Fv against a putative DNA-damage-inducible protein from Aliivibrio: working through the interface swap by swap

The awkward thing about this site is that it asks for several kinds of chemistry at once. Much of it is loop, with exposed backbone that wants hydrogen-bonding partners. Next to that sit greasy leucine, proline, valine and phenylalanine side chains, which want nonpolar cover, and a lone lysine and a lone glutamate, which want opposite charges. A binder has to serve all of these without spoiling one to reach another. The structures and binding effects described here are plausible, but they are computed predictions, not measurements.

Target, a putative DNA-damage-inducible protein from Aliivibrio (possibly one domain of it): MIYFPYILYKNVLVIYTVNCEVIMRIEMILNSALLPKNGTALIQQEMECRVWQRYPDARIRLRKGTSNHLEIYAPKNDKEAANKLIEEMFNDAEEWLYV

Starting Fv, VH and VL: VH: QVQLVQSGAEVKKPGSSVKVSCKASGYDIDDNNIHWVRQAPGQGLEWIGYIDTEYDVIEYNQKFKDKATITADESTNTAYMELSSLRSEDTAVYYCARLIISRSYWGQGTLVTVSS VL: DIQMTQSPSTLSASVGDRVTITCSASSSISWLHWYQQKPGKAPKLLIYTVSKLESGVPARFSGSGSGTEFTLTISSLQPDDFATYYCHQTQSLPLTFGQGTKVEVK

Folding the sequences together gives this model.
Amino acid sequence: MIYFPYILYKNVLVIYTVNCEVIMRIEMILNSALLPKNGTALIQQEMECRVWQRYPDARIRLRKGTSNHLEIYAPKNDKEAANKLIEEMFNDAEEWLYV
Amino acid sequence: QVQLVQSGAEVKKPGSSVKVSCKASGYDIDDNNIHWVRQAPGQGLEWIGYIDTEYDVIEYNQKFKDKATITADESTNTAYMELSSLRSEDTAVYYCARLIISRSYWGQGTLVTVSS
Amino acid sequence: DIQMTQSPSTLSASVGDRVTITCSASSSISWLHWYQQKPGKAPKLLIYTVSKLESGVPARFSGSGSGTEFTLTISSLQPDDFATYYCHQTQSLPLTFGQGTKVEVK
Repeated sequence: MIYFPYILYKNVLVIYTVNCEVIMRIEMILNSALLPKNGTALIQQEMECRVWQRYPDARIRLRKGTSNHLEIYAPKNDKEAANKLIEEMFNDAEEWLYV
Repeated sequence: QVQLVQSGAEVKKPGSSVKVSCKASGYDIDDNNIHWVRQAPGQGLEWIGYIDTEYDVIEYNQKFKDKATITADESTNTAYMELSSLRSEDTAVYYCARLIISRSYWGQGTLVTVSS
Repeated sequence: DIQMTQSPSTLSASVGDRVTITCSASSSISWLHWYQQKPGKAPKLLIYTVSKLESGVPARFSGSGSGTEFTLTISSLQPDDFATYYCHQTQSLPLTFGQGTKVEVK
């Protein structure tokens, strides 16, 4: 969200542009045909664990569907970093998905 | 260990039907999905569909929706696939499989031969 | 539907050769896997999620790629590696396989 705050300085109204910090939003659809027991909850929990270490205010939404889709709403560098975290999470699936 | 054991080979006449079974052990079938895949002689793999046995949800590859019927019996931990109105081109090895993230378990396959 | 196209269909090679098999998807995917199949046997998962080796798979196997283009590489072919290889996508239903690549003795 971007908004235009202002300040009053020495009886002069100053309008300036402030870039709001963008809260990361991650939306994932999981192909339900490929999930183990409790898979959605385990994936939600692991994604929160890994993402919140770097992006503590990220909003993570997960649902089932007929496809795997990942949408990350963030500035480019943060989007790329979060994608990498999630890719690594699934590459490590044997560590957390079957416990 | 996870195992999927399928029923034995079948020889069928055109126009008949066949029901292939897939008994699961090492996990509860009503907790997971079972997929069916076919392989015609000398050909590649084709996905037929799957069943979510907990909610009795079934999805088919559109190619097979009028050919295959997938069911499960949770009390015997067994999935089934019935092929109807058999034709010679339905001759194939039929596999059941548990396809999940990072893991894949396959039955031994069931050869269905359709000949006059 | 996501179509998977493998190249080549057949590959003749000798023990010790570096073998490369390619797989092209009709749309961008991340859920790409590789299977090995020997005659009379069920397919065996080698690599999941593009590049992660399944437990017990020899290190000479590797996977790479992104978007629509993916590669399976065998760094030094062994006698046990003569088989048919399939790429497979689980990005969306219907699940689909490549048509297969048969690796055979030169």

Numbering simply runs along each chain as shown. In the starting model, VH covered the target's 31–37 loop and its C-terminal end. I100 sat on L34, P36 and Y98, I101 on F90 and L97, and R103 paired with E94. VL covered the target's N68 and F90 with W31, and lined its third CDR along N31 and the T66–N68 strand. Each candidate below was built on the incumbent, meaning the best design so far.

Candidate 1 swapped VH I34→F and I100→T. Predicted effect: strongly unfavorable for binding, so the start remained the incumbent. I34 had no steady target contact, while I100 packed against the target's L34, P36 and Y98. The new model gave no pose reliable enough to read contacts from. A likely factor is that threonine, smaller and more polar, covered that greasy patch less well.

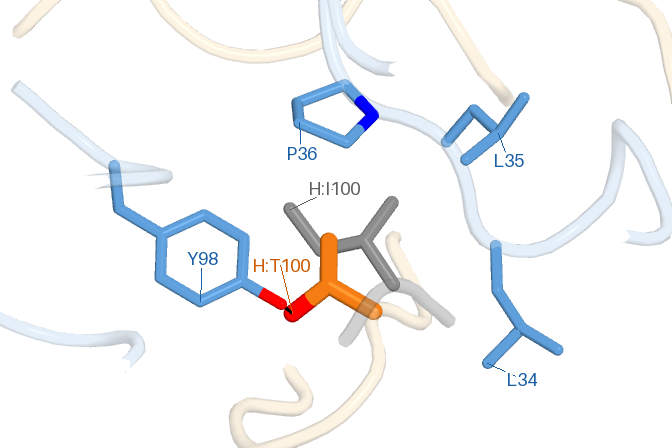
Close-up of VH I100→T, with the old side chain in gray, the new one in orange and the target's L34, L35, P36 and Y98 in blue. Only one of the repeated predictions is pictured each time, with dashes for its possible hydrogen bonds; the discussion ignores those that don't recur across predictions.

Candidate 2 repeated those two swaps and added VH N32→Y. The predicted binding call was a gain, and this became the incumbent. N32 had made no steady contact, whereas Y32 lay against the target's P36 and Y98. T100 kept only Y98, and F34 still touched nothing steadily. Since N32→Y was the sole difference from candidate 1, it can be credited with the rescue in this setting, probably because its aromatic ring restored nonpolar cover.

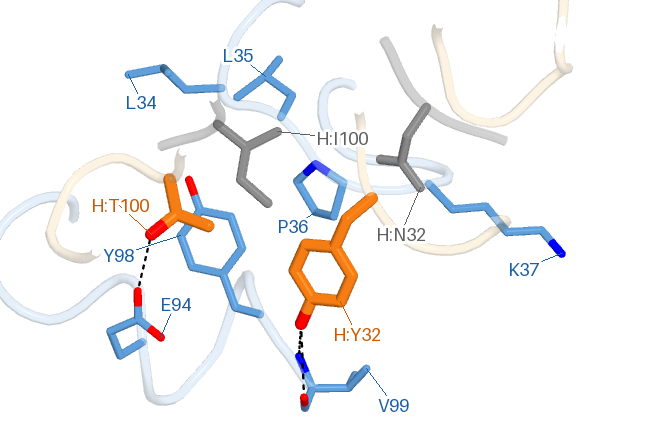
Close-up of VH I100→T and N32→Y, with the target's L34, L35, P36, K37, E94, Y98 and V99.

Candidate 3 swapped VH N33→M and VL K52→T. According to the structural model, the pair increased binding to the target, and it was carried forward. N33's side chain had hydrogen-bonded to the backbone of the target's S32, A33 and L35; M33 packed on A33 instead. On VL, K52 had packed on N91, and T52 hydrogen-bonded to it. VH D31 also gained a salt bridge with K37. Methionine may suit the small, nonpolar A33, but the two swaps weren't separated.

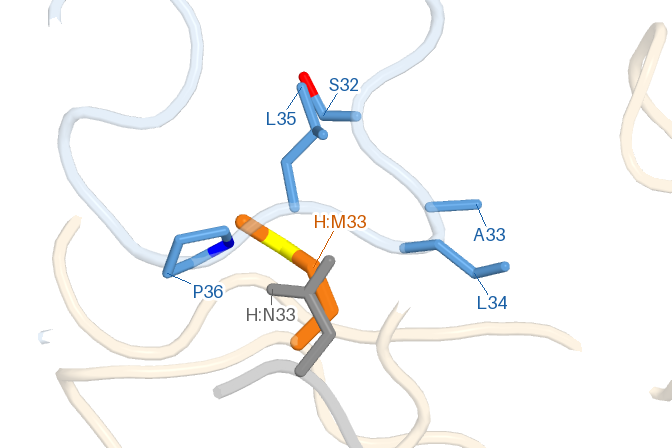
Close-up of VH N33→M, with the target's S32, A33, L34, L35 and P36.

Candidate 4 swapped VL T52→W and S55→N. Once these were made, the predicted interaction was badly undermined, and the incumbent stayed. W52 kept the hydrogen bond to the target's N91 and packed on it too, so nothing was lost there on paper. S55 had only grazed E94, and N55 made no steady contact. Across the interface, VH Y32 moved off V99 and onto Y98. Tryptophan's bulk may have been hard to fit, though the contacts don't prove it.

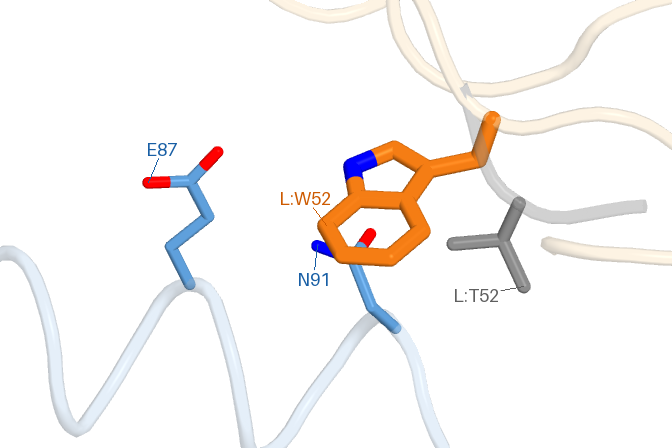
Close-up of VL T52→W, with the target's E87 and N91.

Candidate 5 swapped VH D31→Y and L99→S. Predicted effect: strongly unfavorable for binding, with no change of incumbent. D31 had paired with the target's K37 through both backbone and charge and had packed on V99, while L99 had covered L34. No dependable pose came back, so the new contacts are unknown. One plausible reason is that tyrosine has no negative charge to offer the lysine.

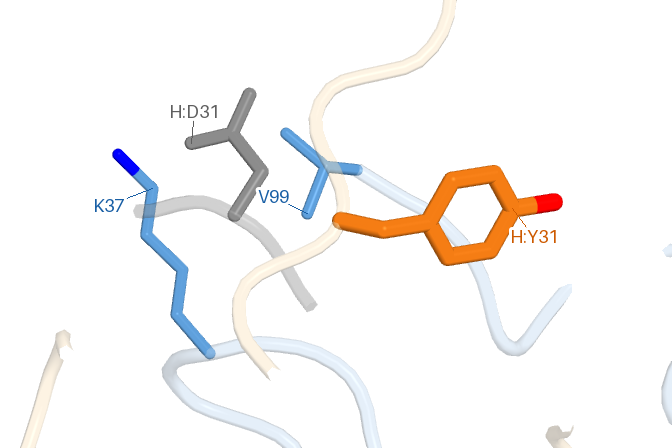
Close-up of VH D31→Y, laid onto the earlier design's pose, with the target's K37 and V99.

Candidate 6 swapped VH L99→Y and VL S92→T. The predicted binding call was a loss, a plain one rather than a collapse, and the incumbent stood. Y99 still packed on the target's L34, and T92 kept S67 and added a hydrogen bond to it. Elsewhere, VH D31 and Y32 both came away from V99, although VH E54 picked up a salt bridge with K37. The larger, more polar Y99 may have disturbed its surroundings, but the pair can't be split here.

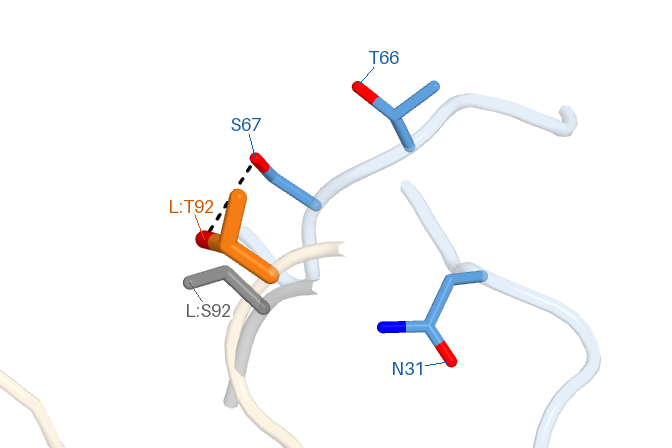
Close-up of VL S92→T, with the target's N31, T66 and S67.

Candidate 7 swapped VH Y32→F, M33→L and I101→E. According to the structural model, this sharply decreased binding to the target, and it was dropped. Y32 had packed on P36 and V99 and hydrogen-bonded to V99's backbone; M33 had packed on A33; I101 had sat among L34, F90, A93 and L97. The pose was too uncertain to interpret. The simplest suspicion is the glutamate, a charged side chain placed where the target is greasy.

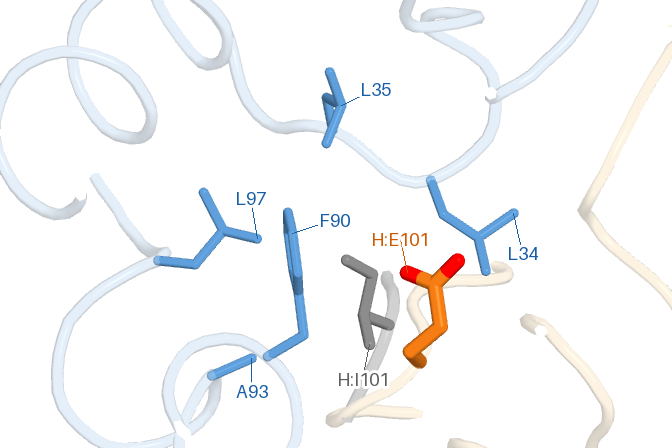
Close-up of VH I101→E, laid onto the earlier design's pose, with the target's L34, L35, F90, A93 and L97.

Candidate 8 swapped VH Y50→L and T100→V. Once these were made, the predicted interaction was severely undermined, and the incumbent held. Y50 had packed on the target's S32 and A33, while T100 had only brushed L34. Again there was no trustworthy pose to compare. Leucine is nonpolar but lacks tyrosine's ring and hydroxyl, which may matter beside a serine and an alanine.

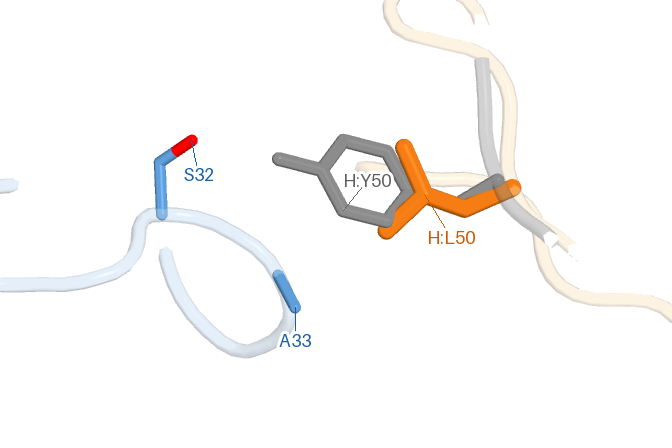
Close-up of VH Y50→L, with the target's S32 and A33.

Candidate 9 swapped VH Y50→M together with VL W31→I and T52→H. Predicted effect: strongly unfavorable for binding, and nothing was carried forward. Before the change, Y50 covered S32 and A33, W31 lay on N68 and F90, and T52 hydrogen-bonded to N91. The model couldn't place the variant with confidence. Two aromatic side chains were lost at once, which is a reasonable suspect, but no single swap can be blamed.

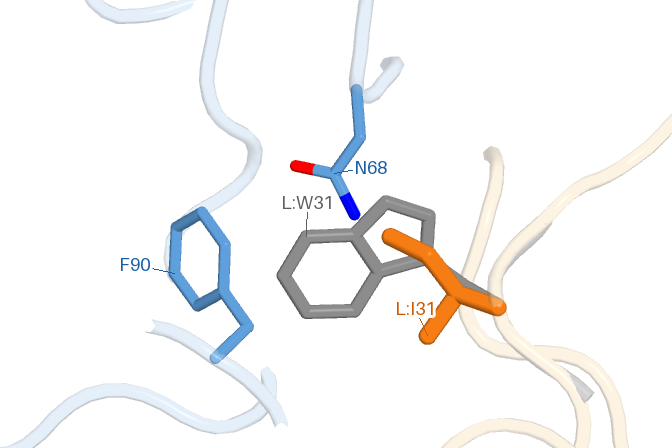
Close-up of VL W31→I, laid onto the earlier design's pose, with the target's N68 and F90.

Candidate 10 swapped VH Y32→A and M33→N. The predicted binding call was a large loss, so the incumbent remained. A32 made no steady contact, giving up P36 and V99, while N33 hydrogen-bonded to A33's backbone. D31 lost all its contacts with K37 and V99. New contacts from VH Y50, E54 and Y55 to the target's S32, N38 and K64 didn't make up for it. Alanine is probably too small to replace the tyrosine.

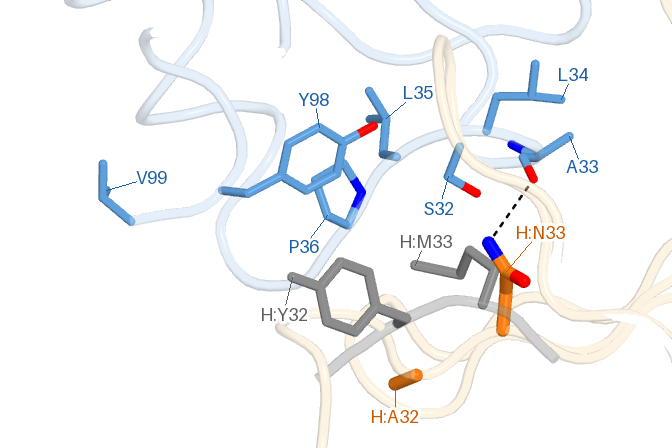
Close-up of VH M33→N and Y32→A, with the target's S32, A33, L34, L35, P36, Y98 and V99.

Candidate 11 swapped VH M33→N, D52→N and T100→V. According to the structural model, binding to the target decreased, clearly but not drastically, and the incumbent stayed. N33 hydrogen-bonded to the backbone of S32 and A33, position 52 touched nothing steadily either way, and V100 only skimmed L34, P36 and L97. R103 lost its salt bridge with E94, which may account for part of the drop.

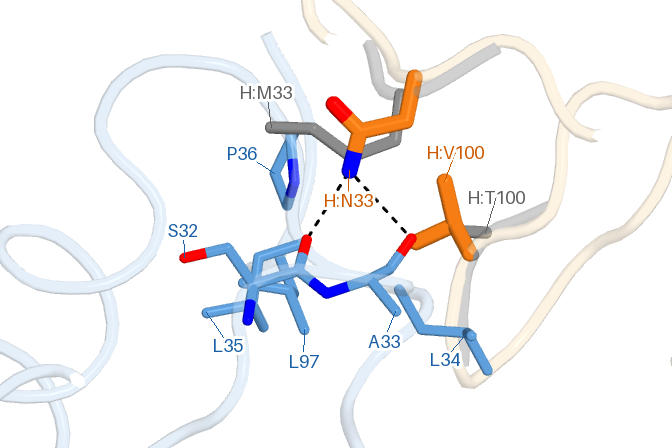
Close-up of VH M33→N and T100→V, with the target's S32, A33, L34, L35, P36 and L97.

Candidate 12 swapped VH D30→T and Y32→N. Once these were made, the predicted interaction was heavily undermined, and the pair was set aside. D30 had been only marginally near the target's K37, while Y32 had covered P36 and V99. No reliable pose was available. Asparagine has no aromatic ring to lay over those nonpolar residues, a likely contributor.

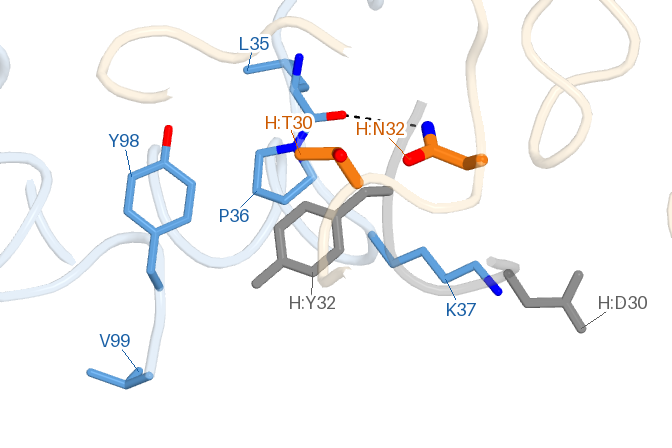
Close-up of VH Y32→N and D30→T, with the target's L35, P36, K37, Y98 and V99.

Candidate 13 swapped VH D31→S and I101→P. Predicted effect: strongly unfavorable for binding, with the incumbent unchanged. D31 had its salt bridge to K37, and I101 had backbone pairing with L34 plus packing on L34, F90, A93 and L97. The variant's pose was unreliable. Serine is uncharged and can't form that salt bridge, which may explain some of the loss; the proline's share is unknown.

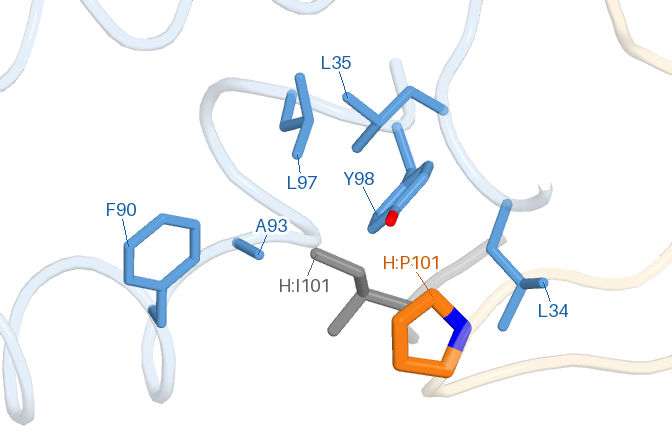
Close-up of VH I101→P, with the target's L34, L35, F90, A93, L97 and Y98.

Candidate 14 swapped VH D31→E with VL W31→M and Q91→N. The predicted binding call was a large loss, and the incumbent was kept. E31 held its backbone pairing with K37 but showed no salt bridge, despite carrying the same charge. M31 merely grazed N68 and lost F90. N91 kept the backbone pairing with the target's N68 but not the side-chain hydrogen bond. Methionine's missing aromatic ring is one likely cause among three swaps.

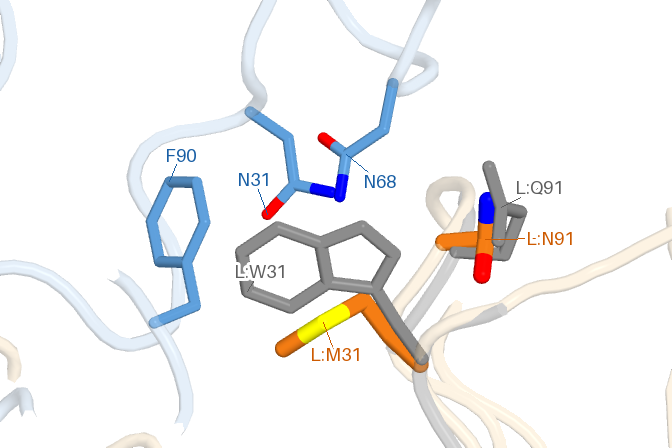
Close-up of VL Q91→N and W31→M, with the target's N31, N68 and F90.

Candidate 15 swapped VL E54→A and S92→T. According to the structural model, the pair increased binding to the target, and it became the incumbent. Position 54 had no steady contact before or after, so the contacts don't show what that swap did. T92 kept its packing on S67 and added hydrogen bonds to S67 and to T66's backbone. Threonine keeps serine's hydroxyl and adds a methyl group, which may help, though the same swap had been part of the weaker candidate 6.

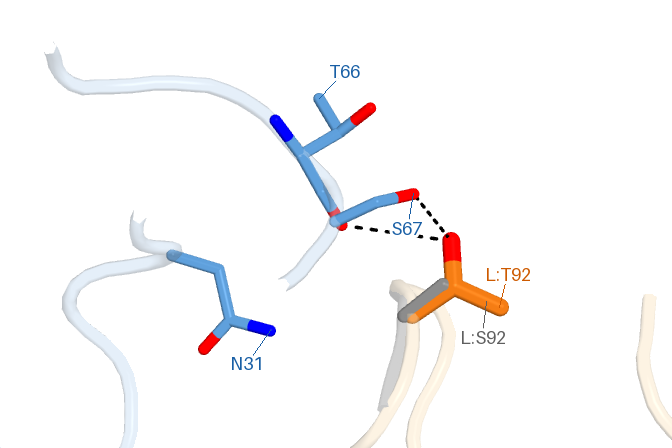
Close-up of VL S92→T, with the target's N31, T66 and S67.

Candidate 16 swapped VH D31→Y and R103→K, plus VL Y48→F. Once these were made, the predicted interaction was badly undermined, and the incumbent survived. Y31 kept the backbone pairing and packed on K37, but without a salt bridge. K103 still packed on E94, yet its salt bridge went too. F48, lacking tyrosine's hydroxyl, lost the hydrogen bond to N91's backbone. Weaker charge pairing is a fair inference, with no way to rank the three.

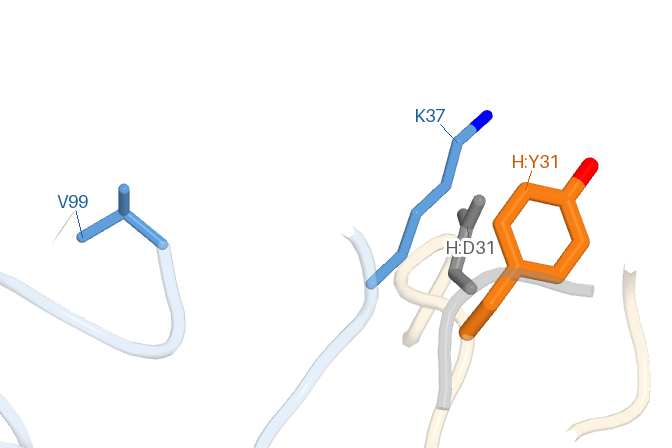
Close-up of VH D31→Y, with the target's K37 and V99.

Candidate 17 swapped VH E54→D with VL W31→M and T52→S. Predicted effect: strongly unfavorable for binding, and the incumbent was retained. D54 packed on K37, where E54 had barely reached. M31 again only skimmed N68 and missed F90, and S52 hydrogen-bonded to N91's backbone but no longer packed on it. The lost aromatic cover over F90 is the likeliest contributor.

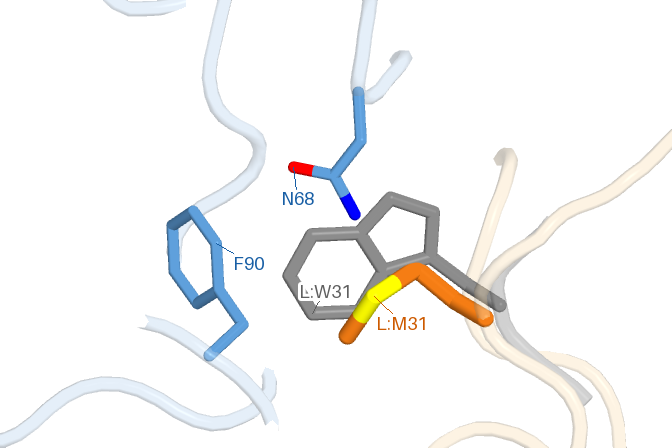
Close-up of VL W31→M, with the target's N68 and F90.

The best design overall was therefore candidate 15, predicted to bind far better than the start. It carries VH N32→Y, N33→M, I34→F and I100→T, and VL K52→T, E54→A and S92→T.

Final Fv, VH and VL: VH: QVQLVQSGAEVKKPGSSVKVSCKASGYDIDDYMFHWVRQAPGQGLEWIGYIDTEYDVIEYNQKFKDKATITADESTNTAYMELSSLRSEDTAVYYCARLTISRSYWGQGTLVTVSS VL: DIQMTQSPSTLSASVGDRVTITCSASSSISWLHWYQQKPGKAPKLLIYTVSTLASGVPARFSGSGSGTEFTLTISSLQPDDFATYYCHQTQTLPLTFGQGTKVEVK

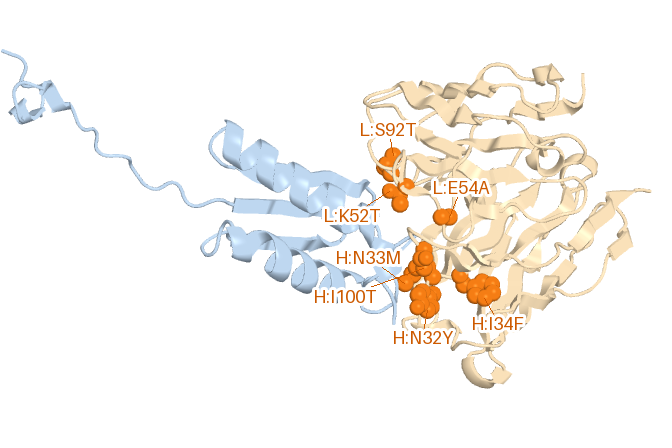
The whole final complex, with the target in pale blue, the binder in pale orange and the side chains that differ from the start as orange spheres.

So what does this target want from a binder? The predictions favor an aromatic residue at VH 32, over P36 and V99. Tyrosine there is the one swap whose benefit was isolated, and alanine, asparagine and phenylalanine all appeared in much weaker combinations. They also favor aspartate at VH 31 facing K37: tyrosine, serine and even glutamate came with large losses, always alongside other swaps.

For the greasy center, the predictions favor isoleucine at VH 101, against L34, F90, A93 and L97, and advise against glutamate or proline. Leucine at VH 99 looked better than serine or tyrosine, and tyrosine at VH 50 better than leucine or methionine. Methionine at VH 33 did better in company than asparagine or leucine. Arginine at VH 103 suits E94, though only lysine was tried in its place.

On VL, the predictions favor tryptophan at 31 over N68 and F90, since isoleucine and methionine both came with large losses. Threonine at 52 suits N91 better than tryptophan, histidine or serine appeared to. Tyrosine at 48 and glutamine at 91 are worth keeping, on the evidence of one combined trial each. Threonine at 92 is promising but less settled, having appeared in one loss and one gain. What to avoid, broadly, is charge in the greasy center, loss of the aromatic residues, and loss of the charge pairs at K37 and E94. Most of these swaps were tested in groups, so the position-by-position lessons remain tentative.